# Minibinder design against a type I restriction-modification specificity domain

The target is a type I restriction modification DNA specificity domain-containing protein from Bacteroidales, or possibly one domain of it.

Target sequence: MKYGNEIFLNISDKNQTSNLPILAITQEYGAIPRDLIDYKVTVTDKSVESYKVVQIGDFIISLRSFQGGIEYSNYKGICSPAYIVLRSIIPINNIFYKYYLKTNNYIAELNRKLEGIRDGKMISYKQFSEIPLPYPTITEQNEIAKCLSVINKKLETEKLILKRYSKQKKYLLNNLLM

Starting binder sequence: MKTEEEIKIAISALKEAFSLIESLQKNGMSEESAEFAVELVAAILGNYLSEEELEELFSLVKKR

The two are predicted to dock like this:
Amino acid sequence: MKYGNEIFLNISDKNQTSNLPILAITQEYGAIPRDLIDYKVTVTDKSVESYKVVQIGDFIISLRSFQGGIEYSNYKGICSPAYIVLRSIIPINNIFYKYYLKTNNYIAELNRKLEGIRDGKMISYKQFSEIPLPYPTITEQNEIAKCLSVINKKLETEKLILKRYSKQKKYLLNNLLM
Amino acid sequence: MKTEEEIKIAISALKEAFSLIESLQKNGMSEESAEFAVELVAAILGNYLSEEELEELFSLVKKR
């Protein structure tokens, strides 16, 4: 077990290269470019000069982290300075922590150990750092990540199949007036 | 609250997880890491199942 600050550093990198996409911080996809989801194209926000650079492999704490956990980014981009960008400072398997930080057990520990948190407040880096995280060996992290990836892929595949059946059922009812 | 289809998917996923963990233990994964892997699998399935459903499911699968 290691504390959060022994594994992850709070990063505030505002040295943007040109043309970095703005990331939406989502519970379903993690951090993802707004272009890749059904997101309205709007006139750009007033200024993105203060936005933080997110690298591939970074984790993002948002206002929703008490509900949906900490999100993982498979993309390089920029995000609001209001978010906390976490970057590993020791070797980790990104997939292991991607799943761990979204578990109901971790989220429950986050809520329990942060008693007195005010409504509308985001988890601070200090509060994140006070929660111990598992740190198995890299070999063990890799093996566990394989297990978790296989299971999550199976659940996602079956969810897609069920969604197709739901659409087909709707079509039959609408056209056959059963 | 959960459809019969969703429960069947969860059972299938759990059986696959246990089979993989058993294979990894045979190839050198420690018992402690295997138990942790099971715990995280349960946590993922907990997004789909209630605590009661999860306990019942683990009881059925673990007895094998």

All structures and binding outcomes here are computational estimates, and none has been measured.

## The binder's first helix and its neighbor

Would E5D + I21A make the starting binder better?

Result: Probably not; it looks worse. In the starting design, which is the first baseline, binder E5 only grazes target L162 and binder I21 grazes target C147. The variant has no reliable docking pose, and such marginal contacts do not explain the loss. Neither swap is kept.

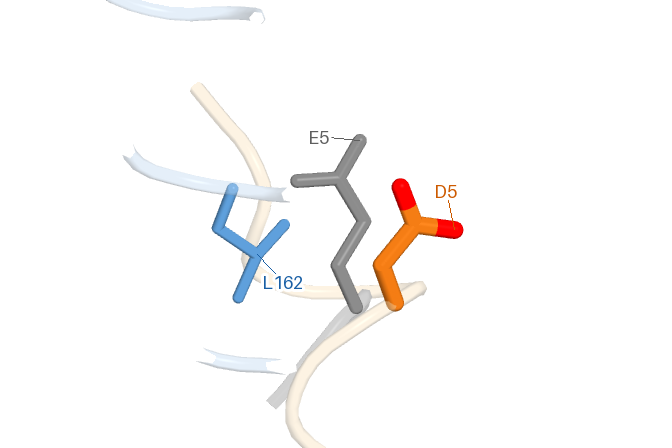
E5D near target L162, with the variant laid onto the earlier pose; old side chains are gray, new ones orange and target residues blue. Each close-up shows one of several predicted models, with close polar atoms joined by dashes; the text goes by what most predictions agree on, which may be fewer bonds.

Is binding predicted to be tighter or looser after E16L + I44V?

Result: Tighter. On the first helix, binder E16 gives up a salt bridge to target K154, and leucine instead packs against target I151 and K154. On the second helix, V44 keeps isoleucine's contacts with target Y99 and L148 and adds N152. Nonpolar packing may be worth more here than an exposed ion pair, though either swap could be responsible. Both enter the baseline.

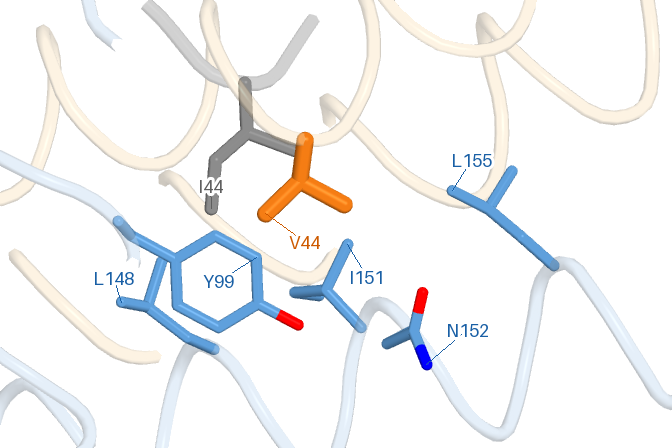
I44V among target Y99, L148, I151, N152 and L155.

## The target's aromatic patch and its surroundings

What is the likely effect of F36R + L40F?

Result: Likely a loss in binding. On the second helix, position 36 trades packing on target P134 for a salt bridge to target E140. F40 still meets target F96 and Y100, but exchanges Y99 and L148 for P134 and I144. The binder shifts, gaining some first-helix contacts while its M29 leaves target I144 and its S30 loses a backbone hydrogen bond to target E140. The larger side chains may disturb the fit, and the baseline stands.

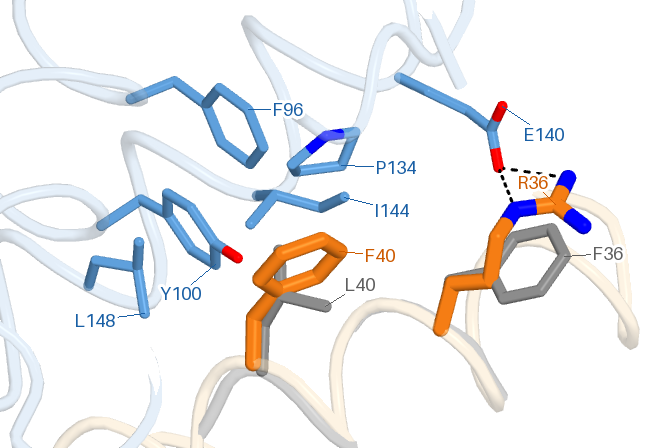
L40F and F36R near target F96, Y100, P134 and E140, with the old binder laid onto the new pose.

Is predicted binding preserved, improved or reduced following E51G?

Result: Preserved. Binder E51, on the third helix, only brushes target N104, so glycine probably removes little that matters. Binder L40 loses contact with target Y99, and binder Y48 its hydrogen bond to target E156, at no clear cost. The swap is not kept.

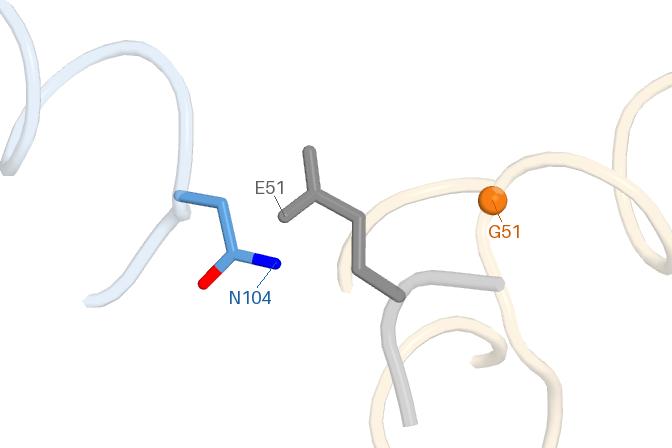
E51G beside target N104.

Does L40E classify as affinity-enhancing, affinity-reducing or neutral in the model?

Result: Strongly affinity-reducing. Binder L40 nestles among target F96, Y99, Y100 and L148, and with glutamate the model finds no dependable pose. Burying a charge is generally costly, but without a pose that explanation is tentative. The baseline keeps leucine.

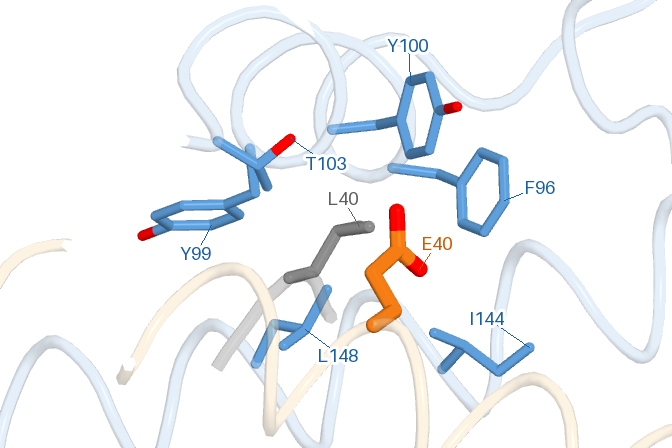
L40E facing target F96, Y99, Y100 and L148.

Would L20T + L40F make the binder better?

Result: Probably not; it looks far worse. In the baseline, first-helix L20 rests on target C147 and V150, while binder L40 fills the aromatic patch. The variant does not dock convincingly. Threonine may cover too little of the first site, or phenylalanine may crowd the second. Both are dropped.

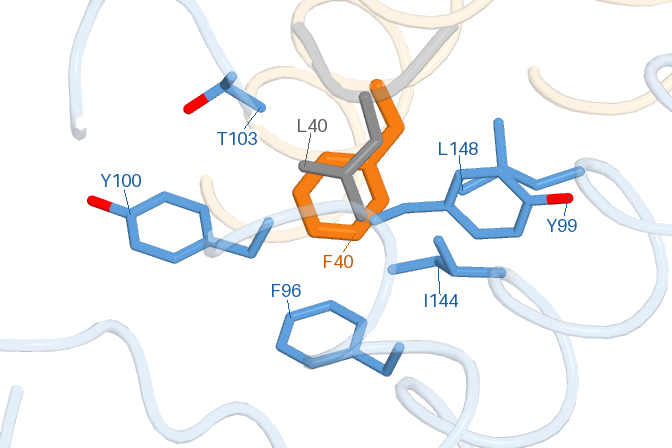
L40F, from the L20T + L40F variant, near target F96, Y99, Y100 and L148.

Should we expect tighter or looser binding after A13E + L40F?

Result: Much looser. Binder A13 lies close against target K154 and L155, where a long, charged side chain may not fit. Again no trustworthy pose emerges, and the baseline stays. Each variant containing F40 has fared worse, which casts suspicion on the ring, but it is never tested alone.

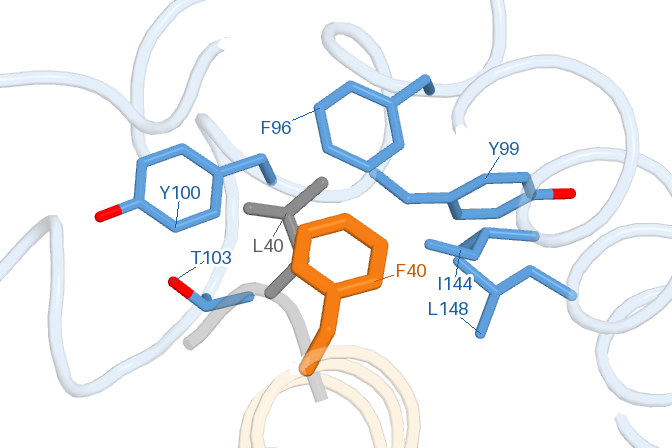
L40F, from the A13E + L40F variant, near target F96, Y99, Y100 and L148.

## Along the binder's second helix

What is the likely effect of N47Q?

Result: Likely a gain in binding. Binder N47 has no stable partner, whereas glutamine, one methylene longer, hydrogen-bonds to target N152. That extra reach plausibly explains the gain. Binder F36 also picks up target P136, while binder L16 leaves target K154 and binder Y48 loses its bond to target E156. Q47 joins the baseline.

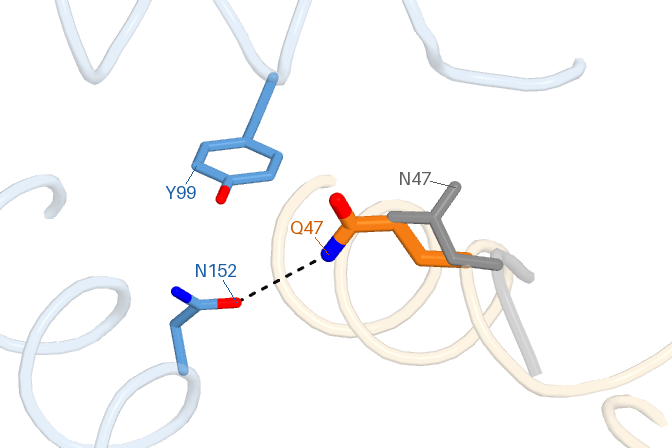
N47Q near target Y99 and N152.

Is predicted binding preserved, improved or reduced following V44A?

Result: Greatly reduced. Binder V44 touches target Y99, L148 and N152, but alanine reaches only Y99. Binder A13 also slips off target K154. Removing valine's methyl branches probably leaves a gap in the interface, so V44 stays.

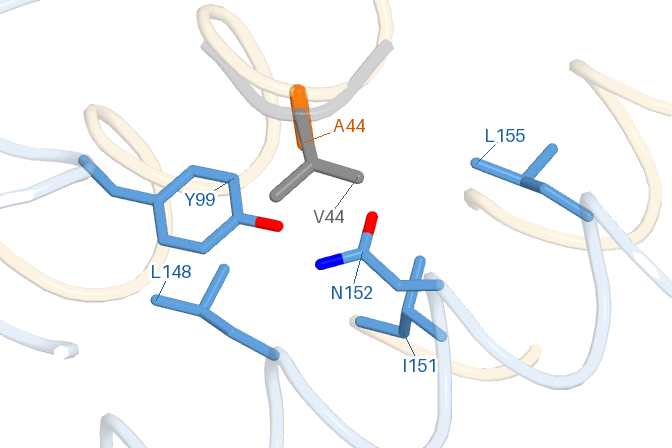
V44A among target Y99, L148, I151, N152 and L155.

Is E39R expected to be affinity-enhancing, affinity-reducing or neutral?

Result: Strongly affinity-reducing. Binder E39 packs on target T103 and N105 and hydrogen-bonds to N105. Arginine holds no lasting contact, and binder A13 and F36 lose target K154 and P136, respectively. Glutamate accepts hydrogen bonds while arginine donates them, so this site may need an acceptor. E39 is retained.

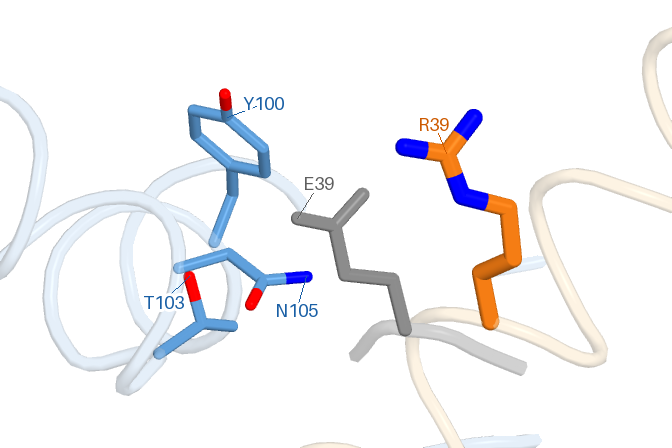
E39R near target Y100, T103 and N105.

Would Q47L make the binder better?

Result: Probably not; it looks worse. Leucine cannot make the hydrogen bond to target N152 and finds no steady packing in exchange. Binder F36 also loses target P136. Together with N47Q, this suggests that the position benefits from both reach and a polar tip. Q47 remains.

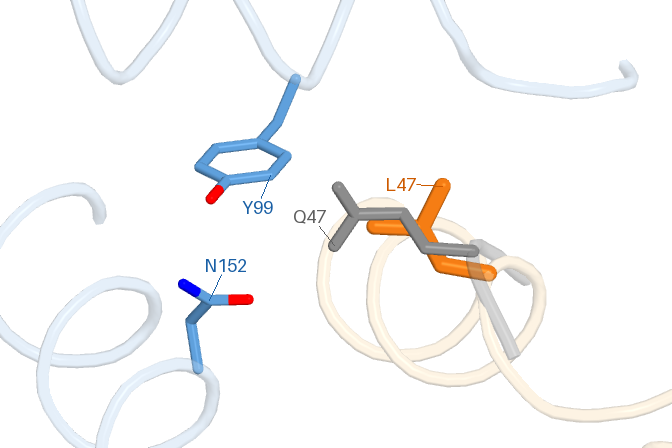
Q47L near target Y99 and N152.

Does the model favor tighter or looser binding after Y48L + E56Q?

Result: Much looser. Binder Y48 lies against target L155 and K159, whereas third-helix E56 scarcely meets target L177. The variant has no reliable pose. Losing the broad ring is the more plausible cause, although the swaps are not separated. Neither is kept.

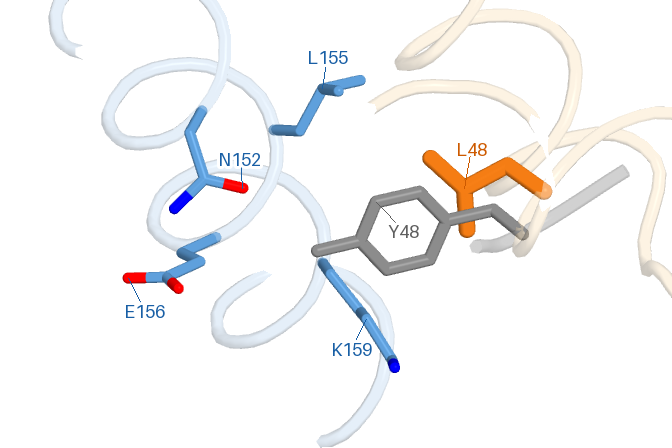
Y48L near target N152, L155, E156 and K159, with the variant laid onto the earlier pose.

## The hydrophobic face, from F96 to K154 on the target

What is the likely effect of L40E, now that the baseline carries Q47?

Result: Likely no real change. Binder E40 packs on target F96, Y99, Y100 and L148, just as leucine does. Binder L16 regains target K154 and binder F36 gains target F96, while binder V44 loses target L148.

The same swap looked far worse before N47Q. The added hydrogen bond may steady the pose, or the predictions may simply vary; the contacts do not settle it. Charge here is evidently not always ruled out, but the baseline keeps L40.

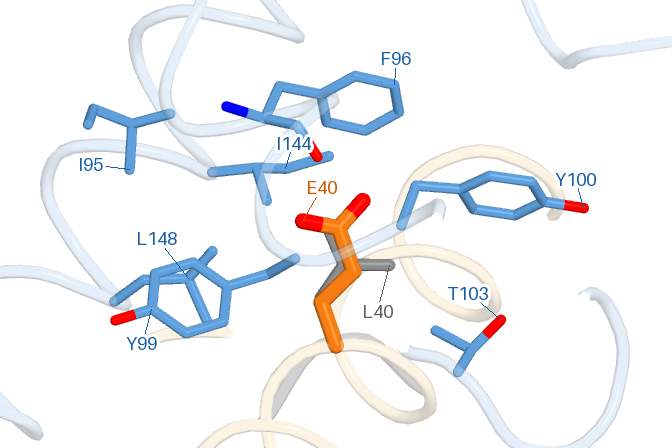
L40E in the Q47 background, near target F96, Y99, Y100 and L148.

Is predicted binding preserved, improved or reduced following L16T?

Result: Reduced. Threonine still touches target I151, but the pose moves. Binder A13 loses target K154, and binder S30 loses a hydrogen bond to target E140. Leucine's longer nonpolar side chain may seat the first helix better, which also fits the gain from E16L + I44V. L16 stays.

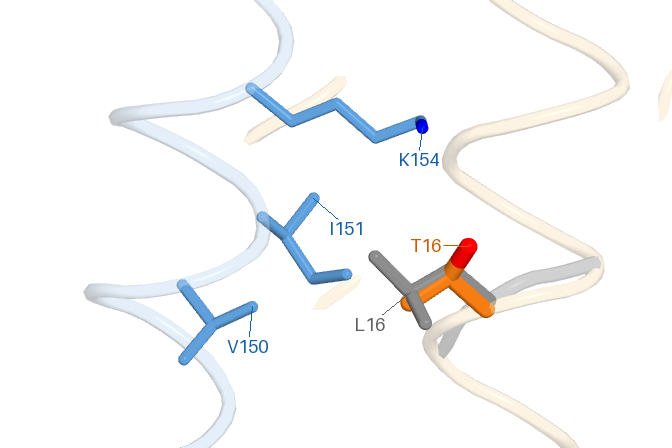
L16T beside target V150, I151 and K154.

Does F36Y come out as affinity-enhancing, affinity-reducing or neutral in the prediction?

Result: Affinity-enhancing. Tyrosine keeps the packing on target P134 and P136 and adds target F96 as the pose shifts. Aromatic rings sit well against prolines, and no hydrogen bond to the target appears for the hydroxyl, so better packing is the likelier explanation. Y36 enters the baseline.

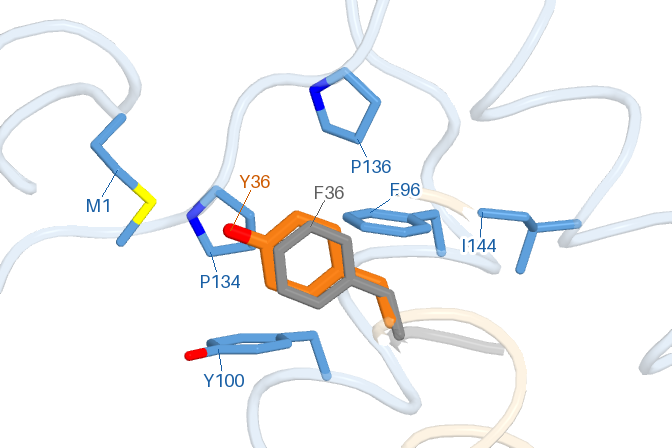
F36Y among target F96, Y100, P134 and P136.

## The center and edges of the interface

Would L40Q + Y48A make the binder better?

Result: Probably not; it looks far worse. Binder Q40 keeps leucine's packing partners and adds a hydrogen bond to the backbone of target F96. Binder A48, however, loses target L155 and only skims K159. Binder A13, Y36 and V44 also lose target K154, P136 and L148, respectively. As with Y48L + E56Q, removing the ring is the suspected cause, though unproven. Both swaps are dropped.

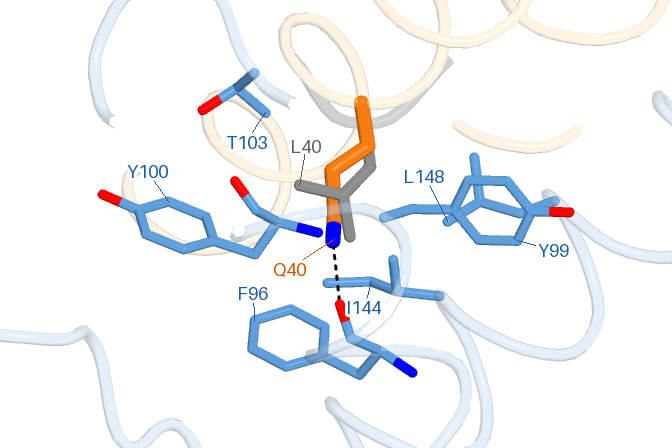
L40Q near target F96, Y99, Y100 and L148.

Is binding expected to be tighter or looser after K2P?

Result: Neither, really. Binder K2, in the N-terminal loop, packs on target K163, and proline makes no persistent contact. This peripheral contact appears dispensable, and the baseline is unchanged.

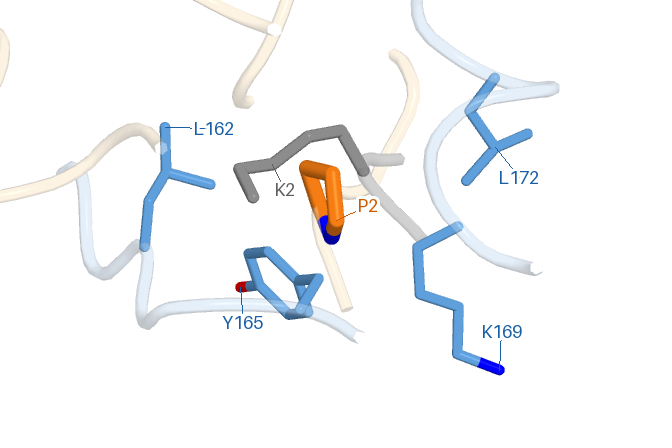
K2P near target L162, Y165, K169 and L172, with the old binder laid onto the new pose.

What is the likely effect of L40T + Y48W?

Result: Likely a gain in binding. Binder T40, though smaller than leucine, still meets target F96, Y99, Y100 and L148. Binder W48 spans target L155 and K159, where this baseline's tyrosine packs only on L155. Binder V41 gains target L148, while binder Q47 loses its bond to target N152. A broader ring and a compact central residue may let the helix settle better, but neither can take sole credit. Both are carried forward.

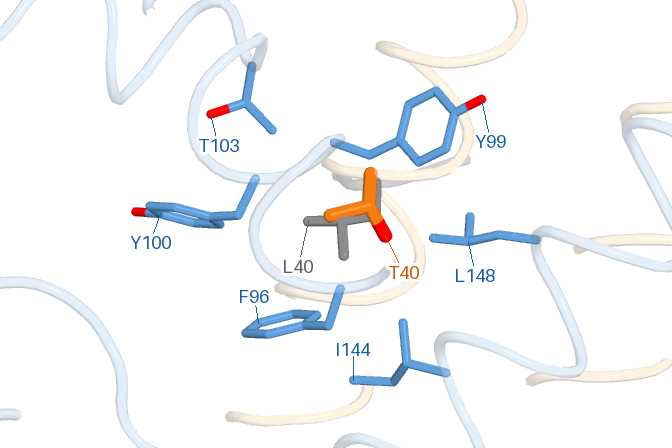
L40T among target F96, Y99, Y100 and L148.

## What the target wants from a binder

The best design carries E16L + F36Y + L40T + I44V + N47Q + Y48W. It has a confidently modelled interface and is predicted to bind far better than the starting design.

Final binder sequence: MKTEEEIKIAISALKLAFSLIESLQKNGMSEESAEYAVETVAAVLGQWLSEEELEELFSLVKKR

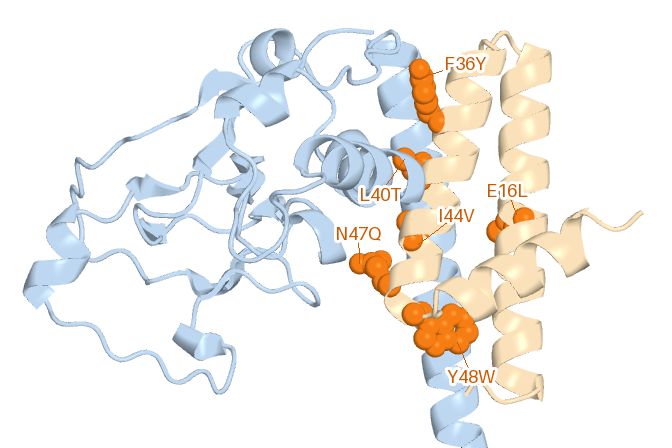
The final complex, with the target pale blue, the binder pale orange and side chains that differ from the start as orange spheres.

The predictions favor a largely nonpolar face across two helices. On the binder's second helix, they favor tyrosine at 36 against target F96, P134 and P136, valine at 44 against target Y99 and L148, and a large aromatic at 48 over target L155 and K159. Binder position 40 meets the target's aromatic patch and accommodates leucine or, alongside W48, threonine. On the first helix, the favored design has leucines at 16 and 20 covering target I151, C147 and V150, with a small alanine at 13.

Polar contacts border this face. Binder E39 bonds to target N105, and binder S30 and S33 bond to target E140. Glutamine is favored at binder position 47, although its bond to target N152 is absent from the final model. Binder positions 2 and 51 appear to matter little.

The predictions argue most directly against alanine at binder position 44, arginine at 39, threonine at 16 and leucine at 47. Phenylalanine at 40 and loss of the ring at 48 are also disfavored, though only in paired swaps, and glutamate at 40 is at best neutral.